Fitting an antibody to a Salinibacterium N-acetyltransferase

How does an antibody grip a surface that mixes acidic side chains, exposed backbone and hydrophobic patches? Polar groups need partners to replace the water they give up, while nonpolar groups need neighbours of a matching shape. A site made mostly of loops on an N-acetyltransferase from an unclassified Salinibacterium poses both demands at once.

Target sequence: MHDVNPLQHSTADVAATASIAATARIWHYAQVRENAVIGENCVIGRGAYVGTGVDVGDNCKIQNYALVYEPATLGRGVFIGPAVVLTNDHFPRAINADGSVKSADDWMPVGVDIREGASIGANSTCIAPLVIGRWALVGAGSVVVKDVPDFALVVGSPARRIGWVGTAGHPLTQTSPGHWECPVTGARYQETATDLLIEVQDS

Starting antibody Fv: VH: EVQLVESGGGLVQPGGSLRLSCAASGFTLSSYWMHWVRQAPGKGLEWVAKILPNQGLTYYADSVKGRFTISADTSKNTAYLQMNSLRAEDTAVYYCSRADKDVSARTLAYWGQGTLVTVSS VL: DIQMTQSPSSLSASVGDRVTITCRASQDGVRLVAWYQQKPGKAPKLLIYSATSLLSGVPSRFSGSRSGTDFTLTISSLQPEDFATYYCQQGYDFRPFTFGQGTKVEIK

Folding the sequences together gives this model.
Amino acid sequence: MHDVNPLQHSTADVAATASIAATARIWHYAQVRENAVIGENCVIGRGAYVGTGVDVGDNCKIQNYALVYEPATLGRGVFIGPAVVLTNDHFPRAINADGSVKSADDWMPVGVDIREGASIGANSTCIAPLVIGRWALVGAGSVVVKDVPDFALVVGSPARRIGWVGTAGHPLTQTSPGHWECPVTGARYQETATDLLIEVQDS
Amino acid sequence: EVQLVESGGGLVQPGGSLRLSCAASGFTLSSYWMHWVRQAPGKGLEWVAKILPNQGLTYYADSVKGRFTISADTSKNTAYLQMNSLRAEDTAVYYCSRADKDVSARTLAYWGQGTLVTVSS
Amino acid sequence: DIQMTQSPSSLSASVGDRVTITCRASQDGVRLVAWYQQKPGKAPKLLIYSATSLLSGVPSRFSGSRSGTDFTLTISSLQPEDFATYYCQQGYDFRPFTFGQGTKVEIK
């Protein structure tokens, strides 16, 4: 039985060994498993699941019914859309090849690492093992099977990069070969290698 | 009881090859991340490679990529590190280690005693 | 890859002293840091996982903390058995784990 916390709804199932920042808000029927770490100002939506030992950085939003299976990590400012699944079993089976029931000793979770500022659109599935780069945007309904570069905009099943996005989340427009700009903020970005984009810092 | 016993270290000339073994007991090796970590004399720890045998996943440090191969033989409950094109800077004590499912898959909770590899002419 | 810069490289202390060791991550958002103790001729021993969590059986005088990209191992009252080398390790990027350079804690 948890003590009353005004930011944790009474229907949420928060394990006693979870480390939850005082500013984190946990909504109806969410489950936060043992030893999970939830950073400052996070929002854990209705019915969302945060697995054992999952690390959630500051300022994350995990929307309703998202499933964040261990050993996933979320950097600061990550957005996980509603009904997103981060998988953790690379070769899922209910039974071993000999017919015996697969137990915890028969497999080990692998995780999805989502870097700072990235956003995963509603109803997407991210197939572990996987790295989603900083400020990347995964379009809703995507199935991501390969690492996503920083600032990449990926969509589809299987997801493919169709462009770049800036930190404001808007698609970038190409201003010259290897040079990109946010049409809303004017921020500039430069390709430094194949599939490698960085933000250009002006003085 | 979880135990890891490394073997196969020794003296080898530059450009030579050596295979290290990590015999595991008290658990089924094929379903755990198994790591190699090395420590040059008087130096710090350096992660080398890891394998998750039943999922066919392997990862290597850049310093050994292309020269070292991590593998496992599930029938012998043993992990291996095949080291080719050895260099003087590969001289180190090599530790085998296992991740822990209950604490964190991202830490090295169990360690063997280490085996010394010396690369010298 | 994520670099872990550990300081100091060595320190001298007396039994009963409060000892603090710092490890700085090269990237923002790194939170999964482990601390290890290693005595001469022995394998490393896990003390702290996930930056602040004390492994069962490790004395309560050990603690870990995080402030931004800085991670700290603290020994509140140094004991004779605590003279050893300490390493931090990042596990945020699970593919290439990386260690700090180590901090040798010596008797004064």

Residues are numbered sequentially along each chain, not by an antibody convention. All structures and binding changes here are computed predictions, with none measured in an experiment. Each mutant is made from, and compared with, the template, meaning the best design so far.

1. Problem: Is light-chain Tyr92Ser a help, a hindrance or neither for binding? Solution: A predicted hindrance. In the template, this CDR-L3 tyrosine rests against target Thr73. Serine keeps a hydroxyl but gives up the ring and its reach, which may be the cost. The mutant cannot be placed reliably on the target, so its contacts are unknown.

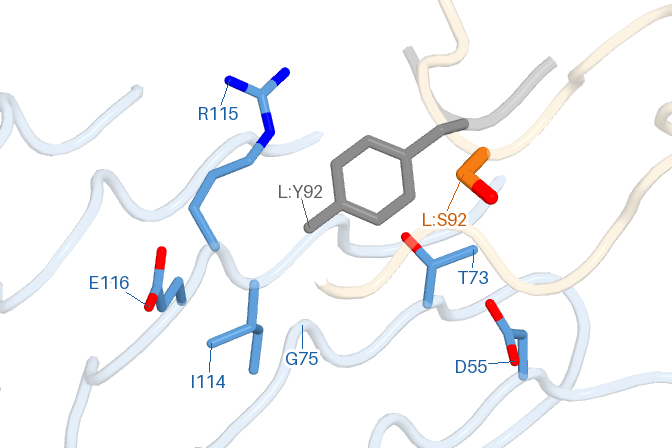
Light-chain Tyr92Ser near target Asp55, Thr73 and Arg115, with the old side chain gray, the new one orange and target residues blue. The close-ups each come from a single predicted structure, whose polar contacts are dashed; a bond that most other predictions lack is treated as absent in the text.

2. Problem: Does heavy-chain Leu57Ile leave affinity intact? Solution: No, predicted affinity drops. This CDR-H2 leucine lies against target Pro129, a nonpolar pairing. Isoleucine has the same size but branches closer to the backbone, so shape probably matters here. No dependable model of the mutant complex is available to confirm this.

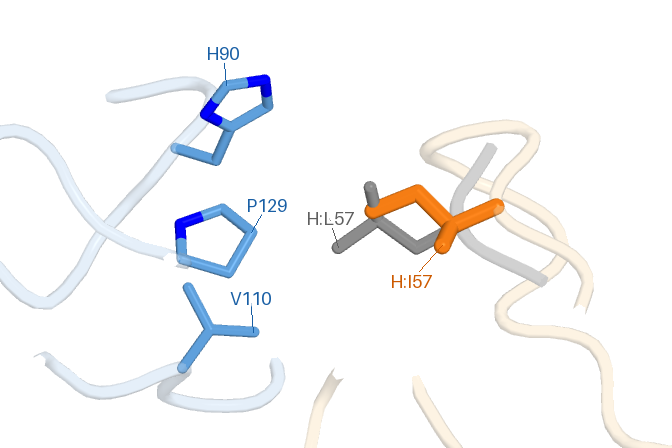
Heavy-chain Leu57Ile beside target His90, Val110 and Pro129.

3. Problem: Is binding enhanced by light-chain Tyr92His? Solution: No, it is predicted to diminish. Histidine offers a smaller, more polar ring in place of the one touching target Thr73, and the mutant's binding arrangement is uncertain. Taken with serine, this suggests that neither a hydroxyl nor just any ring can stand in for tyrosine.

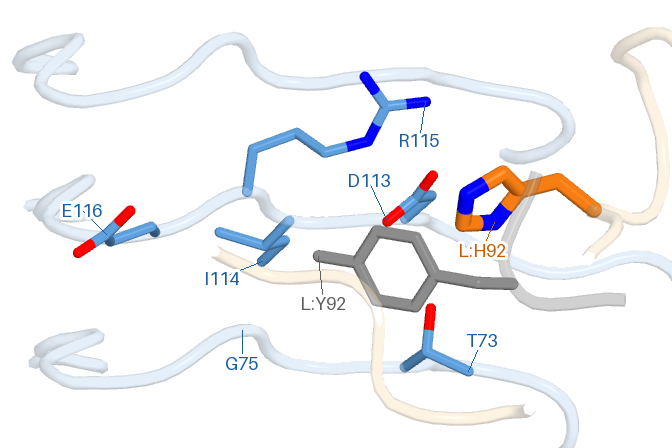
Light-chain Tyr92His with target Thr73, Asp113 and Arg115.

4. Problem: True or false: light-chain Arg31Lys would outperform the template in binding. Solution: False, it is expected to underperform. The CDR-L1 arginine forms salt bridges with target Asp55 and Asp58, while the lysine mutant yields no trustworthy structure. Since the positive charge remains, arginine's broad guanidinium group, with its several hydrogen-bond donors, may be what suits this acidic patch.

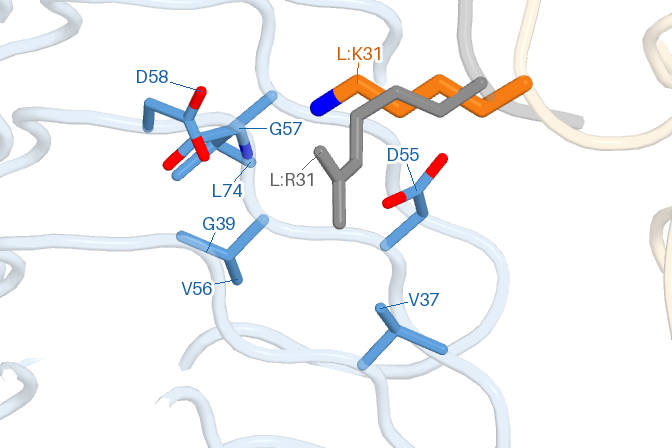
Light-chain Arg31Lys near target Asp55, Val56 and Asp58.

5. Problem: What is your verdict on light-chain Phe94Ile: help, hindrance or neither? Solution: A large help to predicted binding, and this mutant becomes the template. In CDR-L3, phenylalanine touches target Gly111 and Asp113, whereas isoleucine touches only Asp113. Elsewhere, heavy-chain Gln55 gains contact with target Val110, light-chain Arg31 gains a hydrogen bond to the backbone of target Val56, and heavy-chain Arg106 moves its hydrogen bond from the backbone of target Pro71 to that of Gly53. Removing the bulky ring may let the whole antibody settle differently.

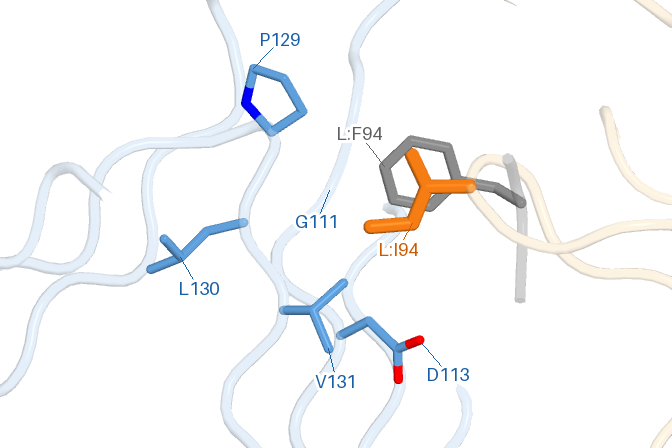
Light-chain Phe94Ile with target Gly111, Asp113 and Pro129.

6. Problem: Does affinity stay intact with light-chain Ile94Val? Solution: No, computed affinity falls. Valine, one carbon smaller, meets target Pro129 and Val131 instead of Asp113. Light-chain Tyr92 loses its packing and hydrogen bond with target Asp55, and heavy-chain Tyr32 loses its hydrogen bond to target Asp105. Isoleucine's intermediate size seems to seat the antibody best of the three residues.

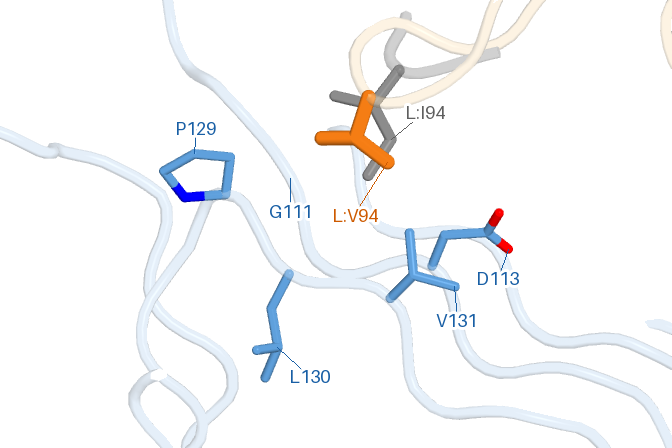
Light-chain Ile94Val beside target Asp113, Pro129 and Val131.

7. Problem: Does light-chain Leu32Tyr enhance binding? Solution: No, modelled binding weakens. The CDR-L1 leucine sits against target Val37 and Asp55. Tyrosine keeps Asp55, reaches Thr73 and hydrogen-bonds to the backbone of Gly53, but leaves Val37. Meanwhile, heavy-chain Arg106 shifts from target Gly53 back to Pro71, and light-chain Arg31 loses its bond to target Val56. The new contacts may not repay this disturbance.

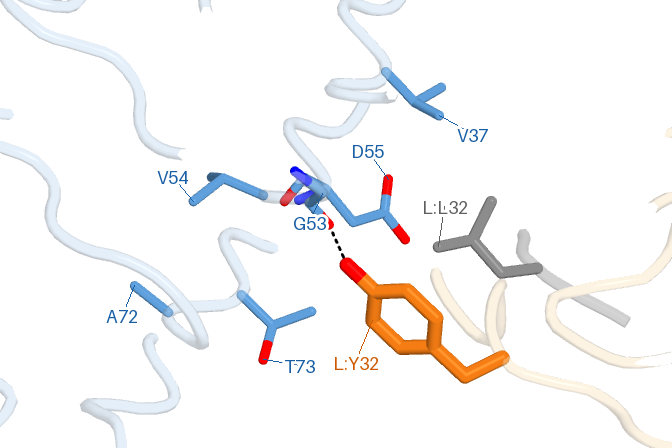
Light-chain Leu32Tyr among target Val37, Gly53, Asp55 and Thr73.

8. Problem: True or false: light-chain Arg95Glu would bind better than the template. Solution: False, it is predicted to bind far worse. This CDR-L3 arginine forms a salt bridge with target Asp113, although it also lies near the like-charged target Arg115. Glutamate might suit Arg115, but would probably turn attraction to Asp113 into repulsion. That remains an inference, as the mutant's placement is unresolved.

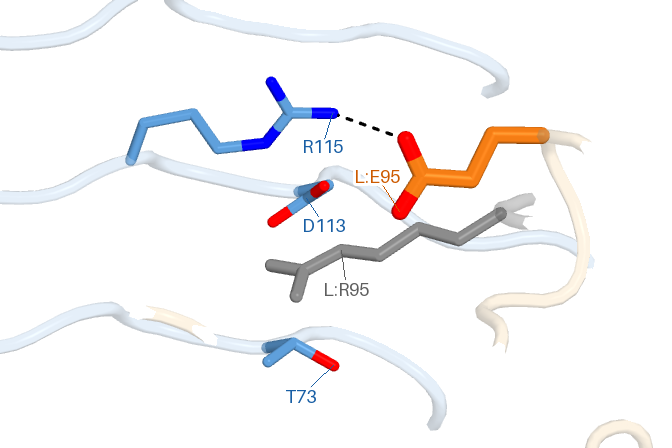
Light-chain Arg95Glu near target Thr73, Asp113 and Arg115.

9. Problem: Would you call light-chain Leu32Phe a help, a hindrance or neither? Solution: A hindrance to predicted binding. Phenylalanine touches target Val37 and Asp55 just as leucine does, so the contacts do not explain the decline. With tyrosine also falling short, this position appears to prefer a smaller aliphatic side chain to an aromatic one.

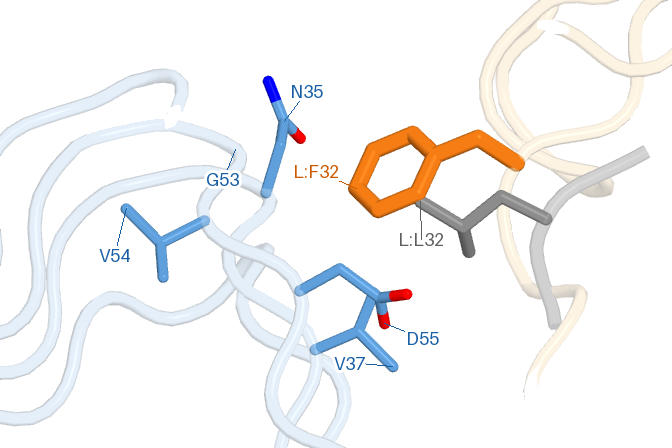
Light-chain Leu32Phe beside target Val37, Gly53 and Asp55.

10. Problem: Does heavy-chain Asn54Glu leave affinity unchanged? Solution: No, predicted affinity actually increases, and the substitution joins light-chain Ile94 in the template. The CDR-H2 asparagine only grazes target Phe91, Asp106 and Trp107, whereas glutamate settles against Trp107. No salt bridge appears, so the benefit may come from the longer side chain's reach more than from its charge.

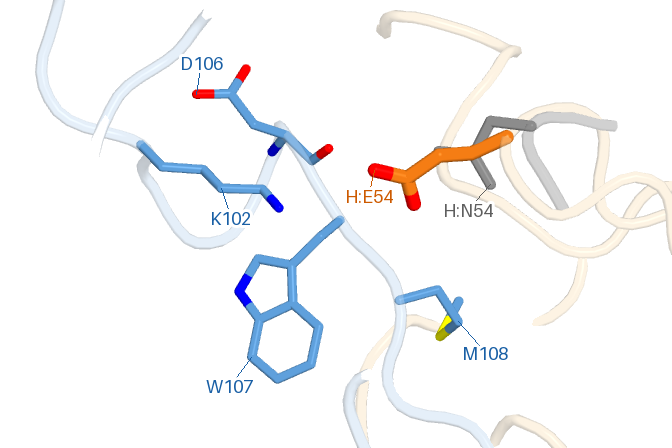
Heavy-chain Asn54Glu with target Asp106, Trp107 and Met108.

11. Problem: Is binding strengthened by light-chain Arg31Phe? Solution: No, it is predicted to weaken greatly. In the current template, arginine lies against target Asp55 and Gly57, forms a salt bridge with Asp55 and hydrogen-bonds to the backbone of Val56. Phenylalanine makes no lasting target contact, and neighbouring light-chain Leu32 loses target Val37. An uncharged ring without donors presumably has little to offer this polar patch.

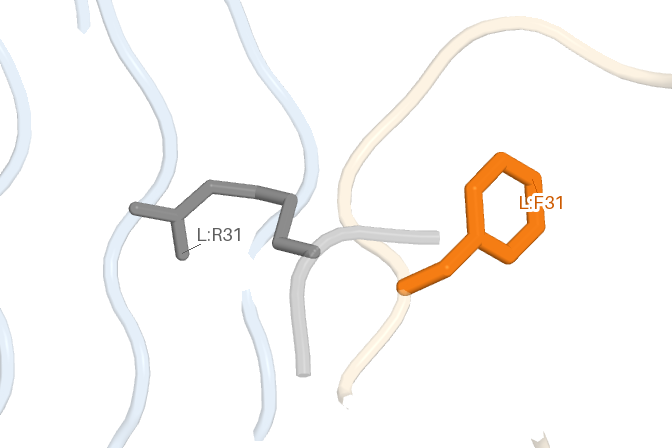
Light-chain Arg31Phe, with the old binder overlaid on the new pose and no target residue near enough to draw.

12. Problem: True or false: heavy-chain Lys101Arg would beat the template at binding. Solution: False, it is computed to fall behind. The CDR-H3 lysine hydrogen-bonds to the backbone of target Ala104 and Trp107 and leans on Met108. Arginine keeps all of these and adds packing and a salt bridge with target Asp105. The contacts leave the loss unexplained, though accommodating a bulkier charged group may carry a cost.

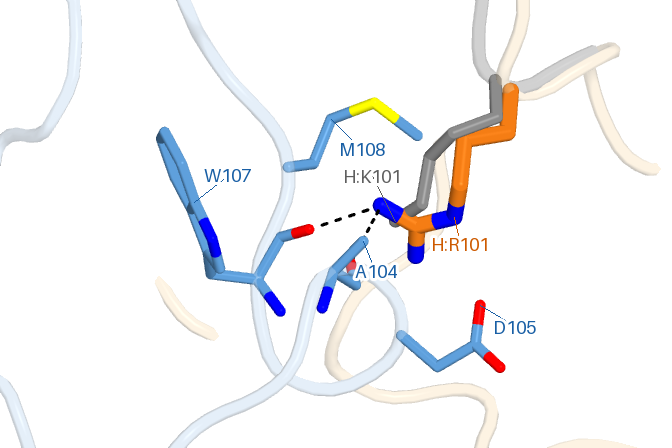
Heavy-chain Lys101Arg among target Ala104, Asp105, Trp107 and Met108.

13. Problem: How do you judge light-chain Arg31Asn: help, hindrance or neither? Solution: A hindrance to modelled binding. Asparagine touches target Asp55 and hydrogen-bonds to it, but lacks arginine's salt bridge and its contacts with Val56 and Gly57. Light-chain Leu32 also loses target Val37. Together, the lysine, phenylalanine and asparagine mutants suggest that this position needs charge, reach and a spread of donors combined.

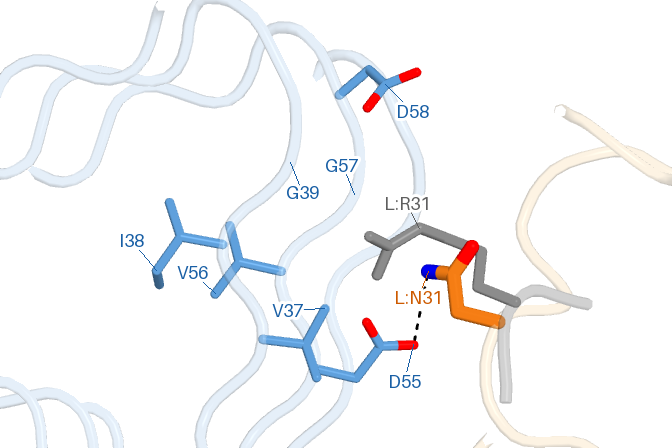
Light-chain Arg31Asn near target Val37, Asp55, Val56 and Gly57.

14. Problem: Does heavy-chain Gln55Val leave affinity where it is? Solution: No, predicted affinity rises, and this mutant becomes the template. The CDR-H2 glutamine contacts target Phe91 and Val110 and hydrogen-bonds to the backbone of Met108. Valine trades all of that for packing against target His90. A compact nonpolar residue may gain by having less flexibility and less bound water to surrender.

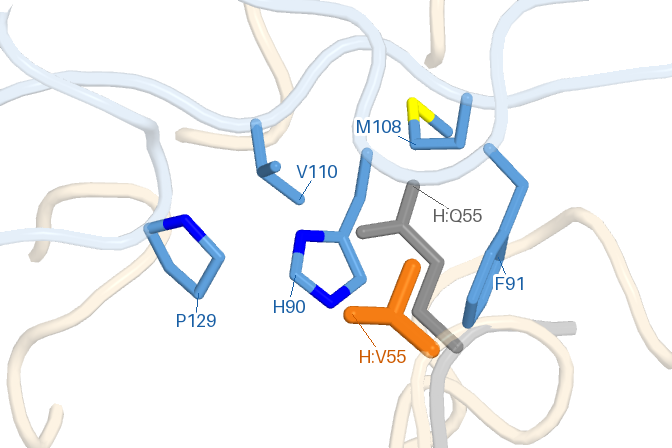
Heavy-chain Gln55Val with target His90, Phe91, Met108 and Val110.

15. Problem: Is binding enhanced by heavy-chain Val55Tyr? Solution: No, it is predicted to diminish sharply, so valine stays. Where valine touches only target His90, tyrosine contacts His90, Phe91, Val110 and Pro129 and hydrogen-bonds to the backbone of His90 and Met108. However, heavy-chain Glu54 loses its contact with target Trp107. The ring may crowd the loop, consistent with valine also outdoing the longer glutamine.

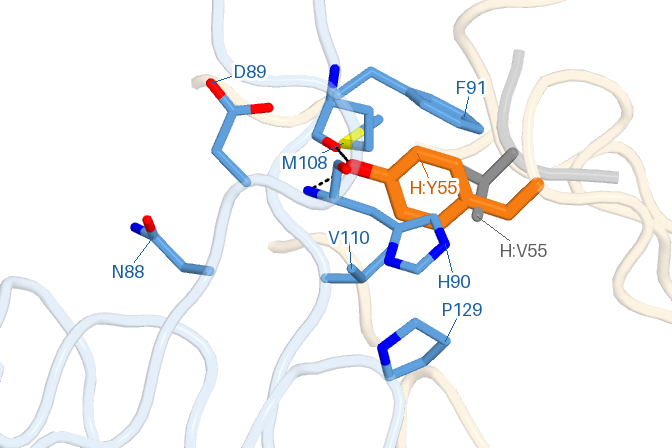
Heavy-chain Val55Tyr among target His90, Phe91, Met108, Val110 and Pro129.

The best design overall is mutant 14, which carries light-chain Phe94Ile with heavy-chain Asn54Glu and Gln55Val. It is predicted to bind far better than the starting antibody, and its interface is modelled with confidence.

Final sequence: VH: EVQLVESGGGLVQPGGSLRLSCAASGFTLSSYWMHWVRQAPGKGLEWVAKILPEVGLTYYADSVKGRFTISADTSKNTAYLQMNSLRAEDTAVYYCSRADKDVSARTLAYWGQGTLVTVSS VL: DIQMTQSPSSLSASVGDRVTITCRASQDGVRLVAWYQQKPGKAPKLLIYSATSLLSGVPSRFSGSRSGTDFTLTISSLQPEDFATYYCQQGYDIRPFTFGQGTKVEIK

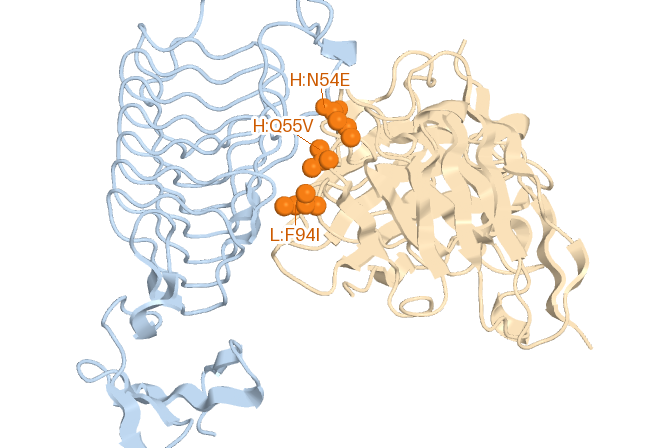
The whole final complex, with the target pale blue, the binder pale orange and the side chains that differ from the start as orange spheres.

What does this target want from a binder? On the light chain, the predictions favor arginines facing aspartates: Arg31 at target Asp55, and Arg95 at target Asp113. They also favor aliphatic Leu32 against target Val37, the full phenol side chain of Tyr92 against target Asp55 and Thr73, and medium-sized Ile94 beside target Asp113.

On the heavy chain, they favor the reach of Glu54 toward target Trp107, compact Val55 at target His90, the shape of Leu57 at target Pro129, and slender Lys101 donating hydrogen bonds to the target backbone. Heavy-chain Trp33 and Leu52 cover target Met108, while heavy-chain Ser31 and Arg106 bond to the target backbone, though no mutant tests these positions.

The predictions argue against aromatic rings at light-chain positions 31, 32 and 94 or heavy-chain position 55, and against reversing the charge at light-chain position 95. They also caution against trusting chemical resemblance or a longer list of contacts: even conservative substitutions lower predicted binding here, and a side chain that touches less of the target can give the better design.